# Antibody Fv substitutions against a MerR family regulator

The target was a MerR family transcriptional regulator from Pseudomonadota.

Target sequence: MKISELAERTGLSAHTIRYYERIGLMPPAPRNGATHRQYDERALNWIEFLGRLKTTGMPIRQMLRYAELRAAGPSSNAERKALLSEHRDAVRQHVEELIACLEVLGAKIASYDD

Starting Fv, numbered sequentially along each chain: VH: QVQLQESGPGLVKPSETLSLTCTVSGGKGSIDAYIWGWIRQPPGKGLEWIGSIFDSVFIYYNPSLKSRVTISVDTSKNQFSLKMNSMTAADTAVYYCARLRHVYDSSGRATFGKKIVYWGQGTLVTVSS VL: QSALTQPPSVSGAPGQRVAISCTGSSANIGAGNAVHWYQQLPRTAPKLLIYGNDKRASGVPDRFSGSQSGTSASLVITGLQPEDEADYFCQSYDSSLYATVFGTGTKVTVL

Folding the sequences together gives this model.
């Protein structure tokens, strides 16, 4: 697929996809001849994964570290798992804080019904 | 031309560990770039999702099976594997390996339920004393 | 037992229309999770037929269509053909079970 179809399917702009390639978050796509990038299912899988890291608040430098480790291959599996486990634990902590905030907010809202 | 082939024992004794391997052929690039899964079908019954793996380290298990299931990938052999401990007669089924893909809704967001685009032919595993 | 329920069987004559229901709940189809459908011919692995509620997989004839409404989905076969005799399964994601779930299966018989 071309970059425009990839952008439509992932909800990213073509500019964002090219930015990801430029900074090393994505490997460069093969070109169709000298002119157009060609993307497939692999690009979709990778962008969806990056999107989940971004949505859960992973800083871009940690996402870049992950991409670098991934490029090193299976020898980095343990370090990649550790990086993701640390992020998961941080996200879990933030979710617990938000749940606590919802309880306080709910109590405040209820106080106006009296 | 992607082909998936399950291999492993057809008979497992109760309480033992099942070990199945799926060999992937005809694909492009590393198998780490794709999403792989295991599904099973008890004889005459429906399908049950076991789990999936992406990038060697992103593993999602069916919570009902999570305590006894391990999925892994060997990229050098183009294989991924299922291990299931503590087998019982209830685990008798045809086991399928599969390749999964994301599905997008009308707003362009990936949905939670992935489609299964390639299936292995299946291998019957019988658990019998 | 199963989070998605299907009728055990449906039948029709060649050329007729048959519909297969997939009844779920607010935790799966009703949560907005997409429905996929598989055809399983005798002694073979399932094959993807419909995905994302209503999209046909590559090579699937346009006499197969899918839809979703509320907590249920439907697969419709128009112009029923002898080769459509198979088992059909729906699939979704269940947000309360944290799992992909499949329907109980429907055998289509062509009379």
């Amino acid at each position: 697929m071309k970059i425009s179809e990839l952008a439509e399917r992932t909800g990213l702009s073509a500019h964002t996809i090219r930015y990801y390639e430029r900074i090393g978050l994505m490997p460069p796509a093969p070109r169709n001849g000298a002119t157009h990038r060609q993307y497939d299912e692999r690009a979709l899988n990778w962008i969806e994964f990056l999107g989940r890291l971004k949505t859960t608040g992973m800083p871009i430098r940690q996402m870049l570290r992950y991409a670098e480790l991934r490029a090193a291959g299976p020898s980095s599996n343990a370090e990649r798992k550790a990086l993701l486990s640390e992020h998961r634990d941080a996200v879990r902590q933030h979710v617990e804080e938000l749940i606590a905030c919802l309880e306080v907010l709910g109590a405040k809202i209820a106080s106006y019904d009296d | 031309q992607v082909q998936l082939q399950e291999s492993g024992p057809g008979l497992v004794k109760p309480s033992e560990t099942l070990s199945l391997t799926c060999t992937v052929s005809g694909g492009k690039g590393s198998i780490d770039a794709y999403i792989w899964g295991w599904i099973r079908q008890p004889p005459g019954k429906g399908l049950e999702w076991i789990g999936s793996i992406f990038d060697s380290v992103f593993i999602y298990y069916n919570p009902s099976l999570k305590s006894r299931v391990t999925i892994s990938v060997d990229t050098s052999k183009n294989q991924f594997s299922l291990k299931m401990n503590s087998m019982t007669a209830a685990d008798t089924a045809v086991y399928y390996c599969a390749r999964l893909r994301h599905v997008y809704d009308s707003s362009g967001r990936a949905t939670f339920g992935k489609k299964i685009v390639y299936w292995g032919q299946g291998t019957l595993v019988t658990v019998s004393s | 037992q199963s989070a998605l329920t299907q009728p055990p069987s449906v039948s029709g004559a060649p050329g007729q229309r048959v519909a297969i229901s997939c009844t779920g709940s607010s935790a799966n189809i009703g949560a907005g999770n997409a429905v996929h459908w598989y055809q399983q011919l005798p002694r073979t692995a399932p094959k993807l037929l419909i995905y994302g509620n209503d999209k046909r997989a590559s090579g699937v004839p346009d006499r197969f269509s899918g839809s979703q409404s509320g907590t249920s989905a439907s697969l419709v076969i128009t112009g029923l053909q002898p080769e459509d005799e198979a088992d059909y399964f729906c699939q979704s994601y269940d947000s309360s079970l944290y799992a992909t779930v499949f329907g109980t299966g429907t055998k289509v018989t062509v009379l």

All structures and binding outcomes described here were computed, and none was measured.

Trial 1. Changing Y to H at heavy-chain position 60, in CDR-H2, was predicted to strengthen binding. Neither residue made a consistent contact with the target, so the contacts did not explain the gain. H60 became part of the parent sequence, the design on which the next substitutions were made.

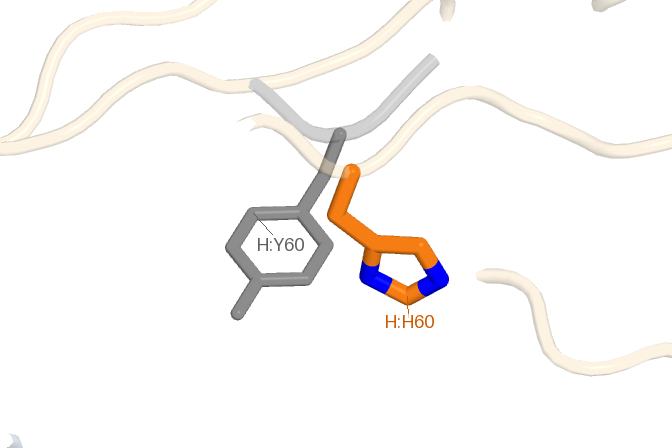
Y to H at heavy-chain position 60, with the old side chain gray and the new one orange; target residues, blue in the close-ups, were too distant to draw here. Here and below, any dashes link polar atoms that lie close in one sampled model; some don't hold up in repeat predictions, and the text doesn't count them.

Trial 2. Substituting D to Y at heavy-chain position 55, in CDR-H2, was predicted to weaken binding. D55 had formed salt bridges with target R70 and R80 and a hydrogen bond to target Y66. The variant docked differently, with Y55 only grazing target L102 and G106. Removing the negative charge that matched two arginines probably cost the antibody an anchor. The parent sequence kept D55.

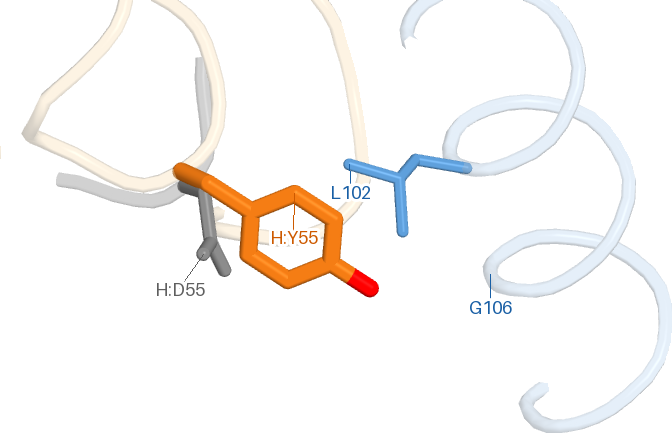
D to Y at heavy-chain position 55 beside target L102 and G106, with the parent overlaid on the variant's pose.

Trial 3. R to K at position 101 and S to R at position 107, both in heavy-chain CDR-H3, were combined with A to L at light-chain position 34, in CDR-L1. Predicted binding was essentially unchanged. K101 preserved the positive charge and the salt bridge to target E41, while the other two positions had no lasting target contact before or after. Heavy-chain Y104 gained packing against target R9 and a hydrogen bond to target E48, but heavy-chain V57 and F58 lost contact with target R80 and L84, respectively. These shifts may have cancelled out, and the parent sequence was retained.

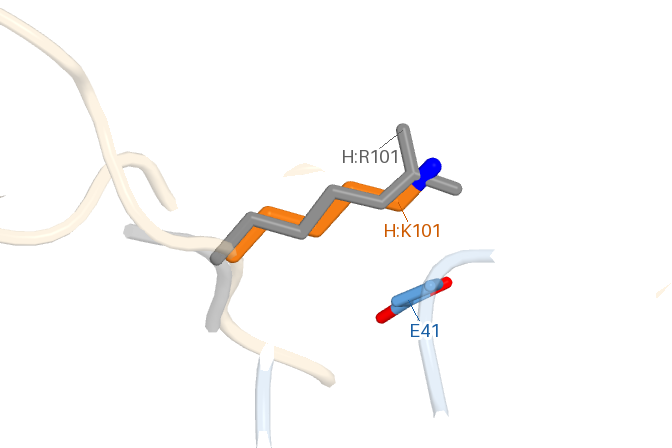
R to K at heavy-chain position 101, shown with target E41.

Trial 4. Three heavy-chain CDR-H2 substitutions, F to P at position 54, S to D at position 56 and V to I at position 57, were predicted to weaken binding greatly. In the parent sequence, F54 lay against target N45, W46 and F49, S56 brushed target N77, and V57 rested on target N77, R80 and K81. The variant could not be placed reliably and was dropped. Proline removes an aromatic surface and restricts the backbone, making it a plausible cause, but its effect was not isolated.

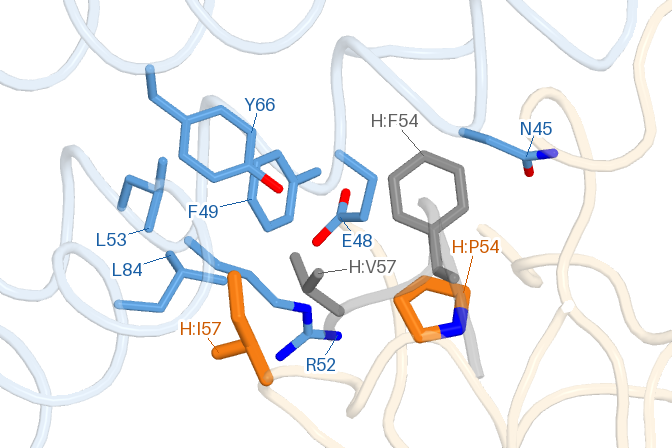
Heavy-chain F to P at position 54 and V to I at position 57, overlaid on the parent's pose near target residues including N45, F49, Y66 and L84.

Trial 5. The heavy chain received I to Y at position 35 (CDR-H1), F to L at position 54 (CDR-H2) and G to W at position 108 (CDR-H3). Together they were predicted to weaken binding sharply. I35 and F54 had both pressed against target N45, and G108 had skimmed target R9, T10 and G11. No dependable model of the new complex emerged. Leucine may have covered target W46 and F49 less well than phenylalanine, or either added ring may have crowded its surroundings. None was carried forward.

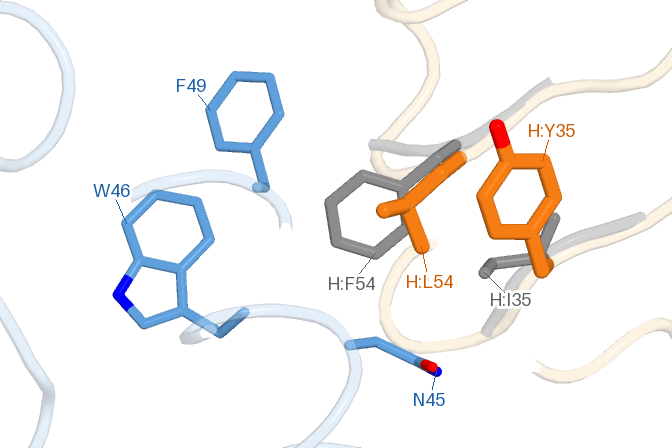
Heavy-chain I to Y at position 35 and F to L at position 54, overlaid on the parent's pose with target N45, W46 and F49.

Trial 6. On its own, G to Y at heavy-chain position 29, in CDR-H1, was predicted to weaken binding severely. G29 had made only glancing contact with target R42, yet the variant had no well-defined placement. So light a contact hardly explained the loss, which suggested that the loop needed glycine's small size or backbone freedom. The parent sequence stood.

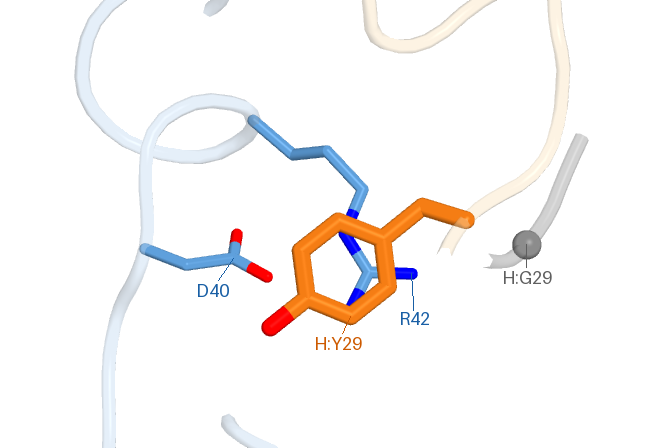
G to Y at heavy-chain position 29, overlaid on the parent's pose with target D40 and R42.

Trial 7. G to Q at heavy-chain position 29 was also predicted to weaken binding greatly. Again the model could not settle on a complex, leaving the fate of the light contact with target R42 unknown. Since a flexible polar side chain fared like an aromatic one, the likelier problem was the loss of glycine itself, which can adopt backbone angles unfavorable to other residues. G29 stayed.

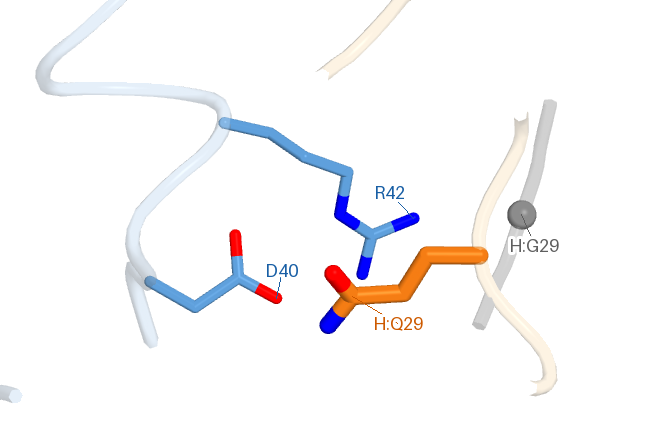
G to Q at heavy-chain position 29, overlaid on the parent's pose with target D40 and R42.

Trial 8. This trial joined heavy-chain A to V at position 33 (CDR-H1), F to A at position 58 (CDR-H2) and G to T at position 108 (CDR-H3). Binding was predicted to weaken substantially. A33 had nestled against target R42 and made a backbone hydrogen bond to target N45, F58 had covered target F49 and L84, and G108 had lain at the interface's edge. The variant's position on the target was uncertain. Lost hydrophobic packing at 58 or branched side chains at the two small positions could each have contributed, and the set was discarded.

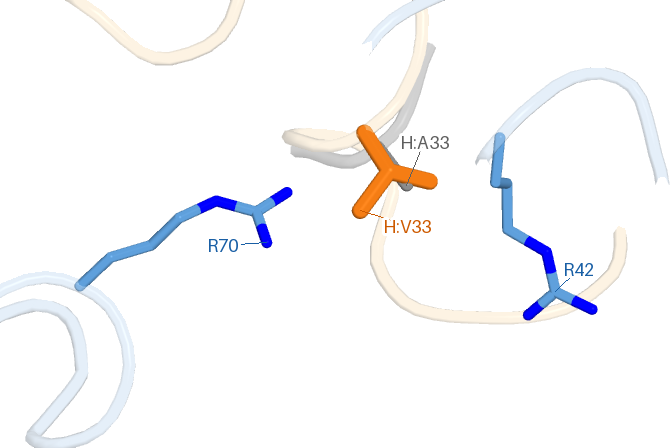
A to V at heavy-chain position 33, overlaid on the parent's pose with target R42 and R70.

Trial 9. With D to W at heavy-chain position 32, in CDR-H1, binding was predicted to weaken. D32 had only just reached target R70, whereas W32 packed against target G106 and I109 in a different binding arrangement. The large hydrophobic ring found new partners, but these apparently did not make up for the original fit. The parent sequence kept D32.

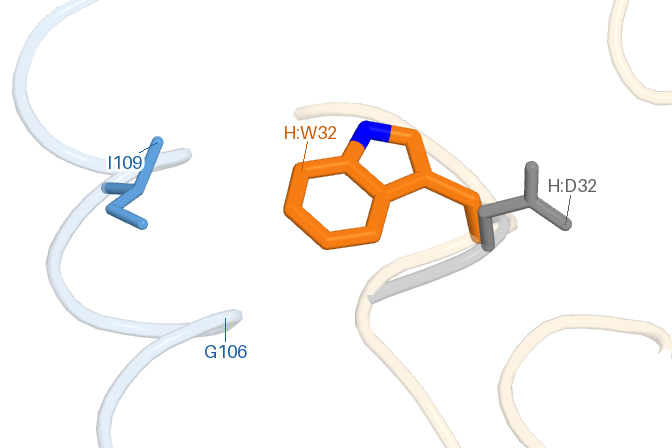
D to W at heavy-chain position 32 beside target G106 and I109, with the parent overlaid on the variant's pose.

Trial 10. In heavy-chain CDR-H3, Y to F at position 104, D to G at position 105 and R to K at position 109 were predicted to weaken binding greatly. Only Y104 had held a steady contact, with target L44, and the variant gave no trustworthy complex. Losing the tyrosine hydroxyl or loosening the loop with glycine might have mattered, but the contacts could not decide between causes. The parent sequence was unchanged.

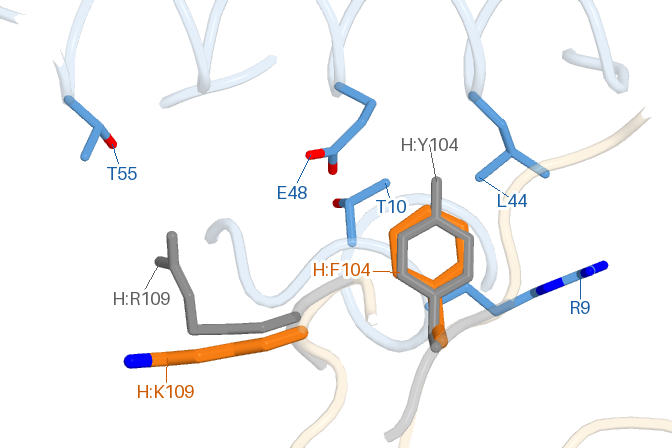
Heavy-chain Y to F at position 104 and R to K at position 109, overlaid on the parent's pose with target R9, T10, L44, E48 and T55.

Trial 11. Heavy-chain CDR-H3 received R to K at position 101, T to N at position 111 and I to F at position 116, a combination predicted to strengthen binding. K101 maintained the packing and salt bridge with target E41, while positions 111 and 116 had no stable target contact in either form. Heavy-chain Y104 added packing against target R9 and a hydrogen bond to target E48. The same gains had accompanied K101 in trial 3, but here they came without the CDR-H2 losses. A subtly reshaped loop was a reasonable explanation, though no single substitution could take the credit. All three entered the parent sequence.

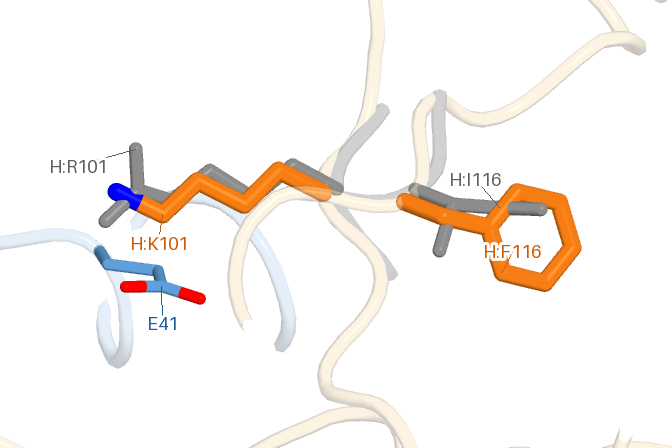
Heavy-chain R to K at position 101 and I to F at position 116, shown with target E41.

Trial 12. Heavy-chain D to E at position 55 (CDR-H2), with Y to H at position 104 and F to Y at position 112 (both CDR-H3), was predicted to weaken binding sharply. E55 kept both arginine salt bridges and reached target W46, but lost the hydrogen bond to target Y66 and the backbone hydrogen bond to target R80. H104 held on to target R9 and E48 but not L44, and position 112 still just brushed target R52. Heavy-chain F54, V57 and A110 also lost packing with target W46, N77 and E48, respectively. Glutamate's extra methylene may have displaced CDR-H2, although the smaller ring at 104 could have shared the blame. The variant was set aside.

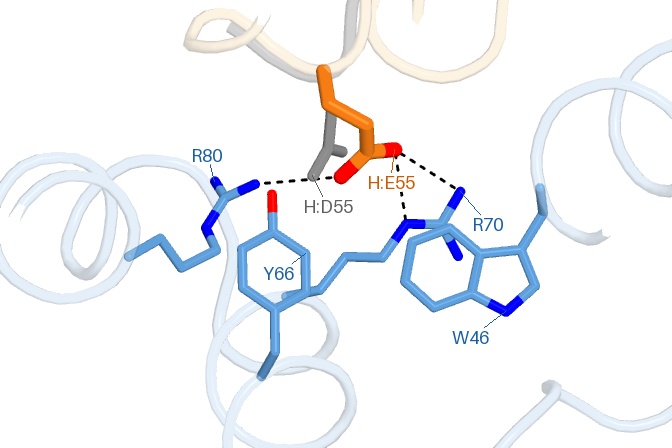
D to E at heavy-chain position 55, shown with target W46, Y66, R70 and R80.

Trial 13. Substituting A to R at heavy-chain position 33, in CDR-H1, was predicted to weaken binding severely. Alanine's contacts with target R42 and N45 disappeared, and R33 met target G106, A107 and A110 in an altered pose. A long, positive side chain probably suited neither the space nor the charge beside target R42. The parent sequence kept A33.

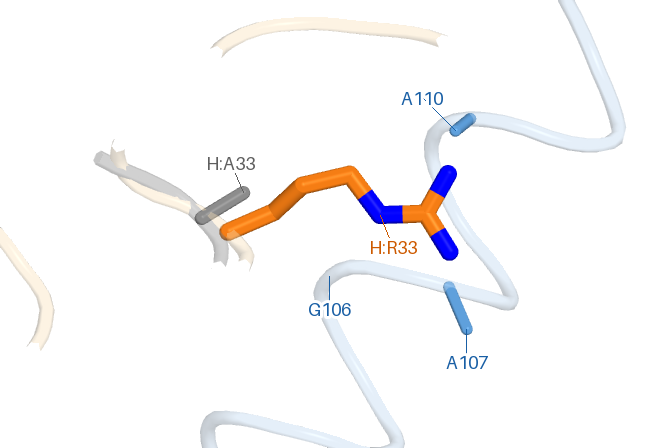
A to R at heavy-chain position 33 beside target G106, A107 and A110, with the parent overlaid on the variant's pose.

Trial 14. S to G at heavy-chain position 107, in CDR-H3, left predicted binding about level. Neither residue engaged the target consistently. Together with the arginine tried there in trial 3, this suggested a tolerant position. S107 was retained.

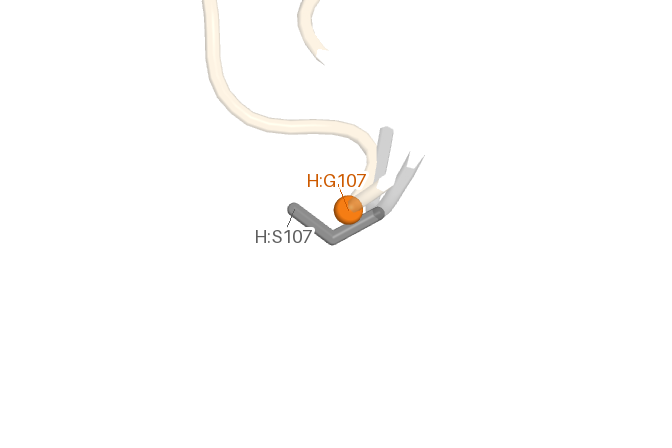
S to G at heavy-chain position 107, with no target residue near enough to draw.

Trial 15. D to F at heavy-chain position 55, in CDR-H2, was predicted to weaken binding greatly. The polar network with target Y66, R70 and R80 vanished, the antibody shifted, and F55 found no steady partner. As with tyrosine, an uncharged ring seemed unable to replace the carboxylate. The substitution was not adopted.

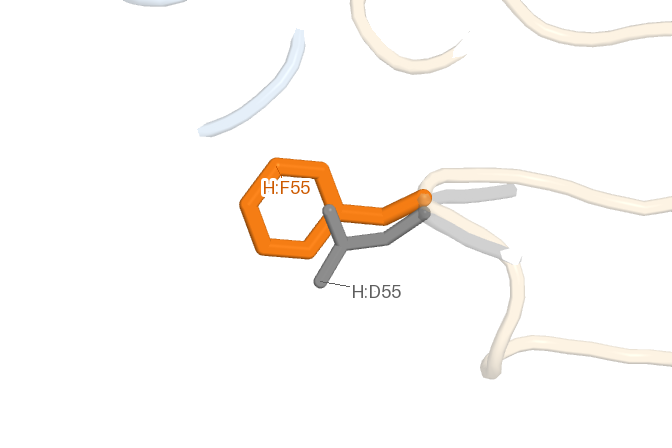
D to F at heavy-chain position 55, with the parent overlaid on the variant's pose and no target residue near enough to draw.

The best design overall came from trial 11 and was predicted to bind far more strongly than the start, with a confidently modelled interface. It carried heavy-chain H60, K101, N111 and F116, and an unchanged light chain.

Final sequence: VH: QVQLQESGPGLVKPSETLSLTCTVSGGKGSIDAYIWGWIRQPPGKGLEWIGSIFDSVFIHYNPSLKSRVTISVDTSKNQFSLKMNSMTAADTAVYYCARLKHVYDSSGRANFGKKFVYWGQGTLVTVSS VL: QSALTQPPSVSGAPGQRVAISCTGSSANIGAGNAVHWYQQLPRTAPKLLIYGNDKRASGVPDRFSGSQSGTSASLVITGLQPEDEADYFCQSYDSSLYATVFGTGTKVTVL

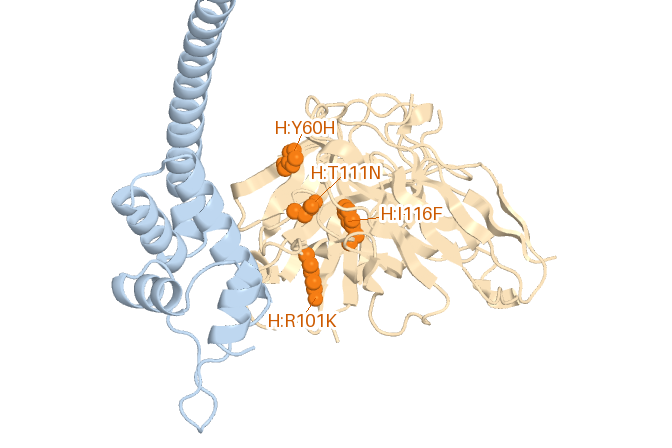
The final complex, with the target pale blue, the antibody pale orange and side chains that differ from the start as orange spheres.

Against this target, the predictions favored an interface carried by the heavy chain. In CDR-H2, they favored a short acidic residue at 55 facing target Y66, R70 and R80, phenylalanines at 54 and 58 over target W46, F49 and L84, and valine at 57 against target N77, R80 and K81. In CDR-H1, they favored glycine at 29 and a small residue at 33, with heavy-chain Y34 and I35 covering target E41, R42 and N45. In CDR-H3, the preferred design set positive residues at 99 and 101 against target E41, H102 against target N45 and E48, and tyrosine at 104 against target R9, L44 and E48. Of these preferences, only those at 29, 33 and 55 were tested by single substitutions; the rest were inferred from contacts or combined changes.

The predicted gains came from preserving this core while altering residues outside direct contact. The predictions argued against replacing heavy-chain G29, putting bulky residues at heavy-chain positions 32 or 33, and trading heavy-chain D55 for an aromatic ring.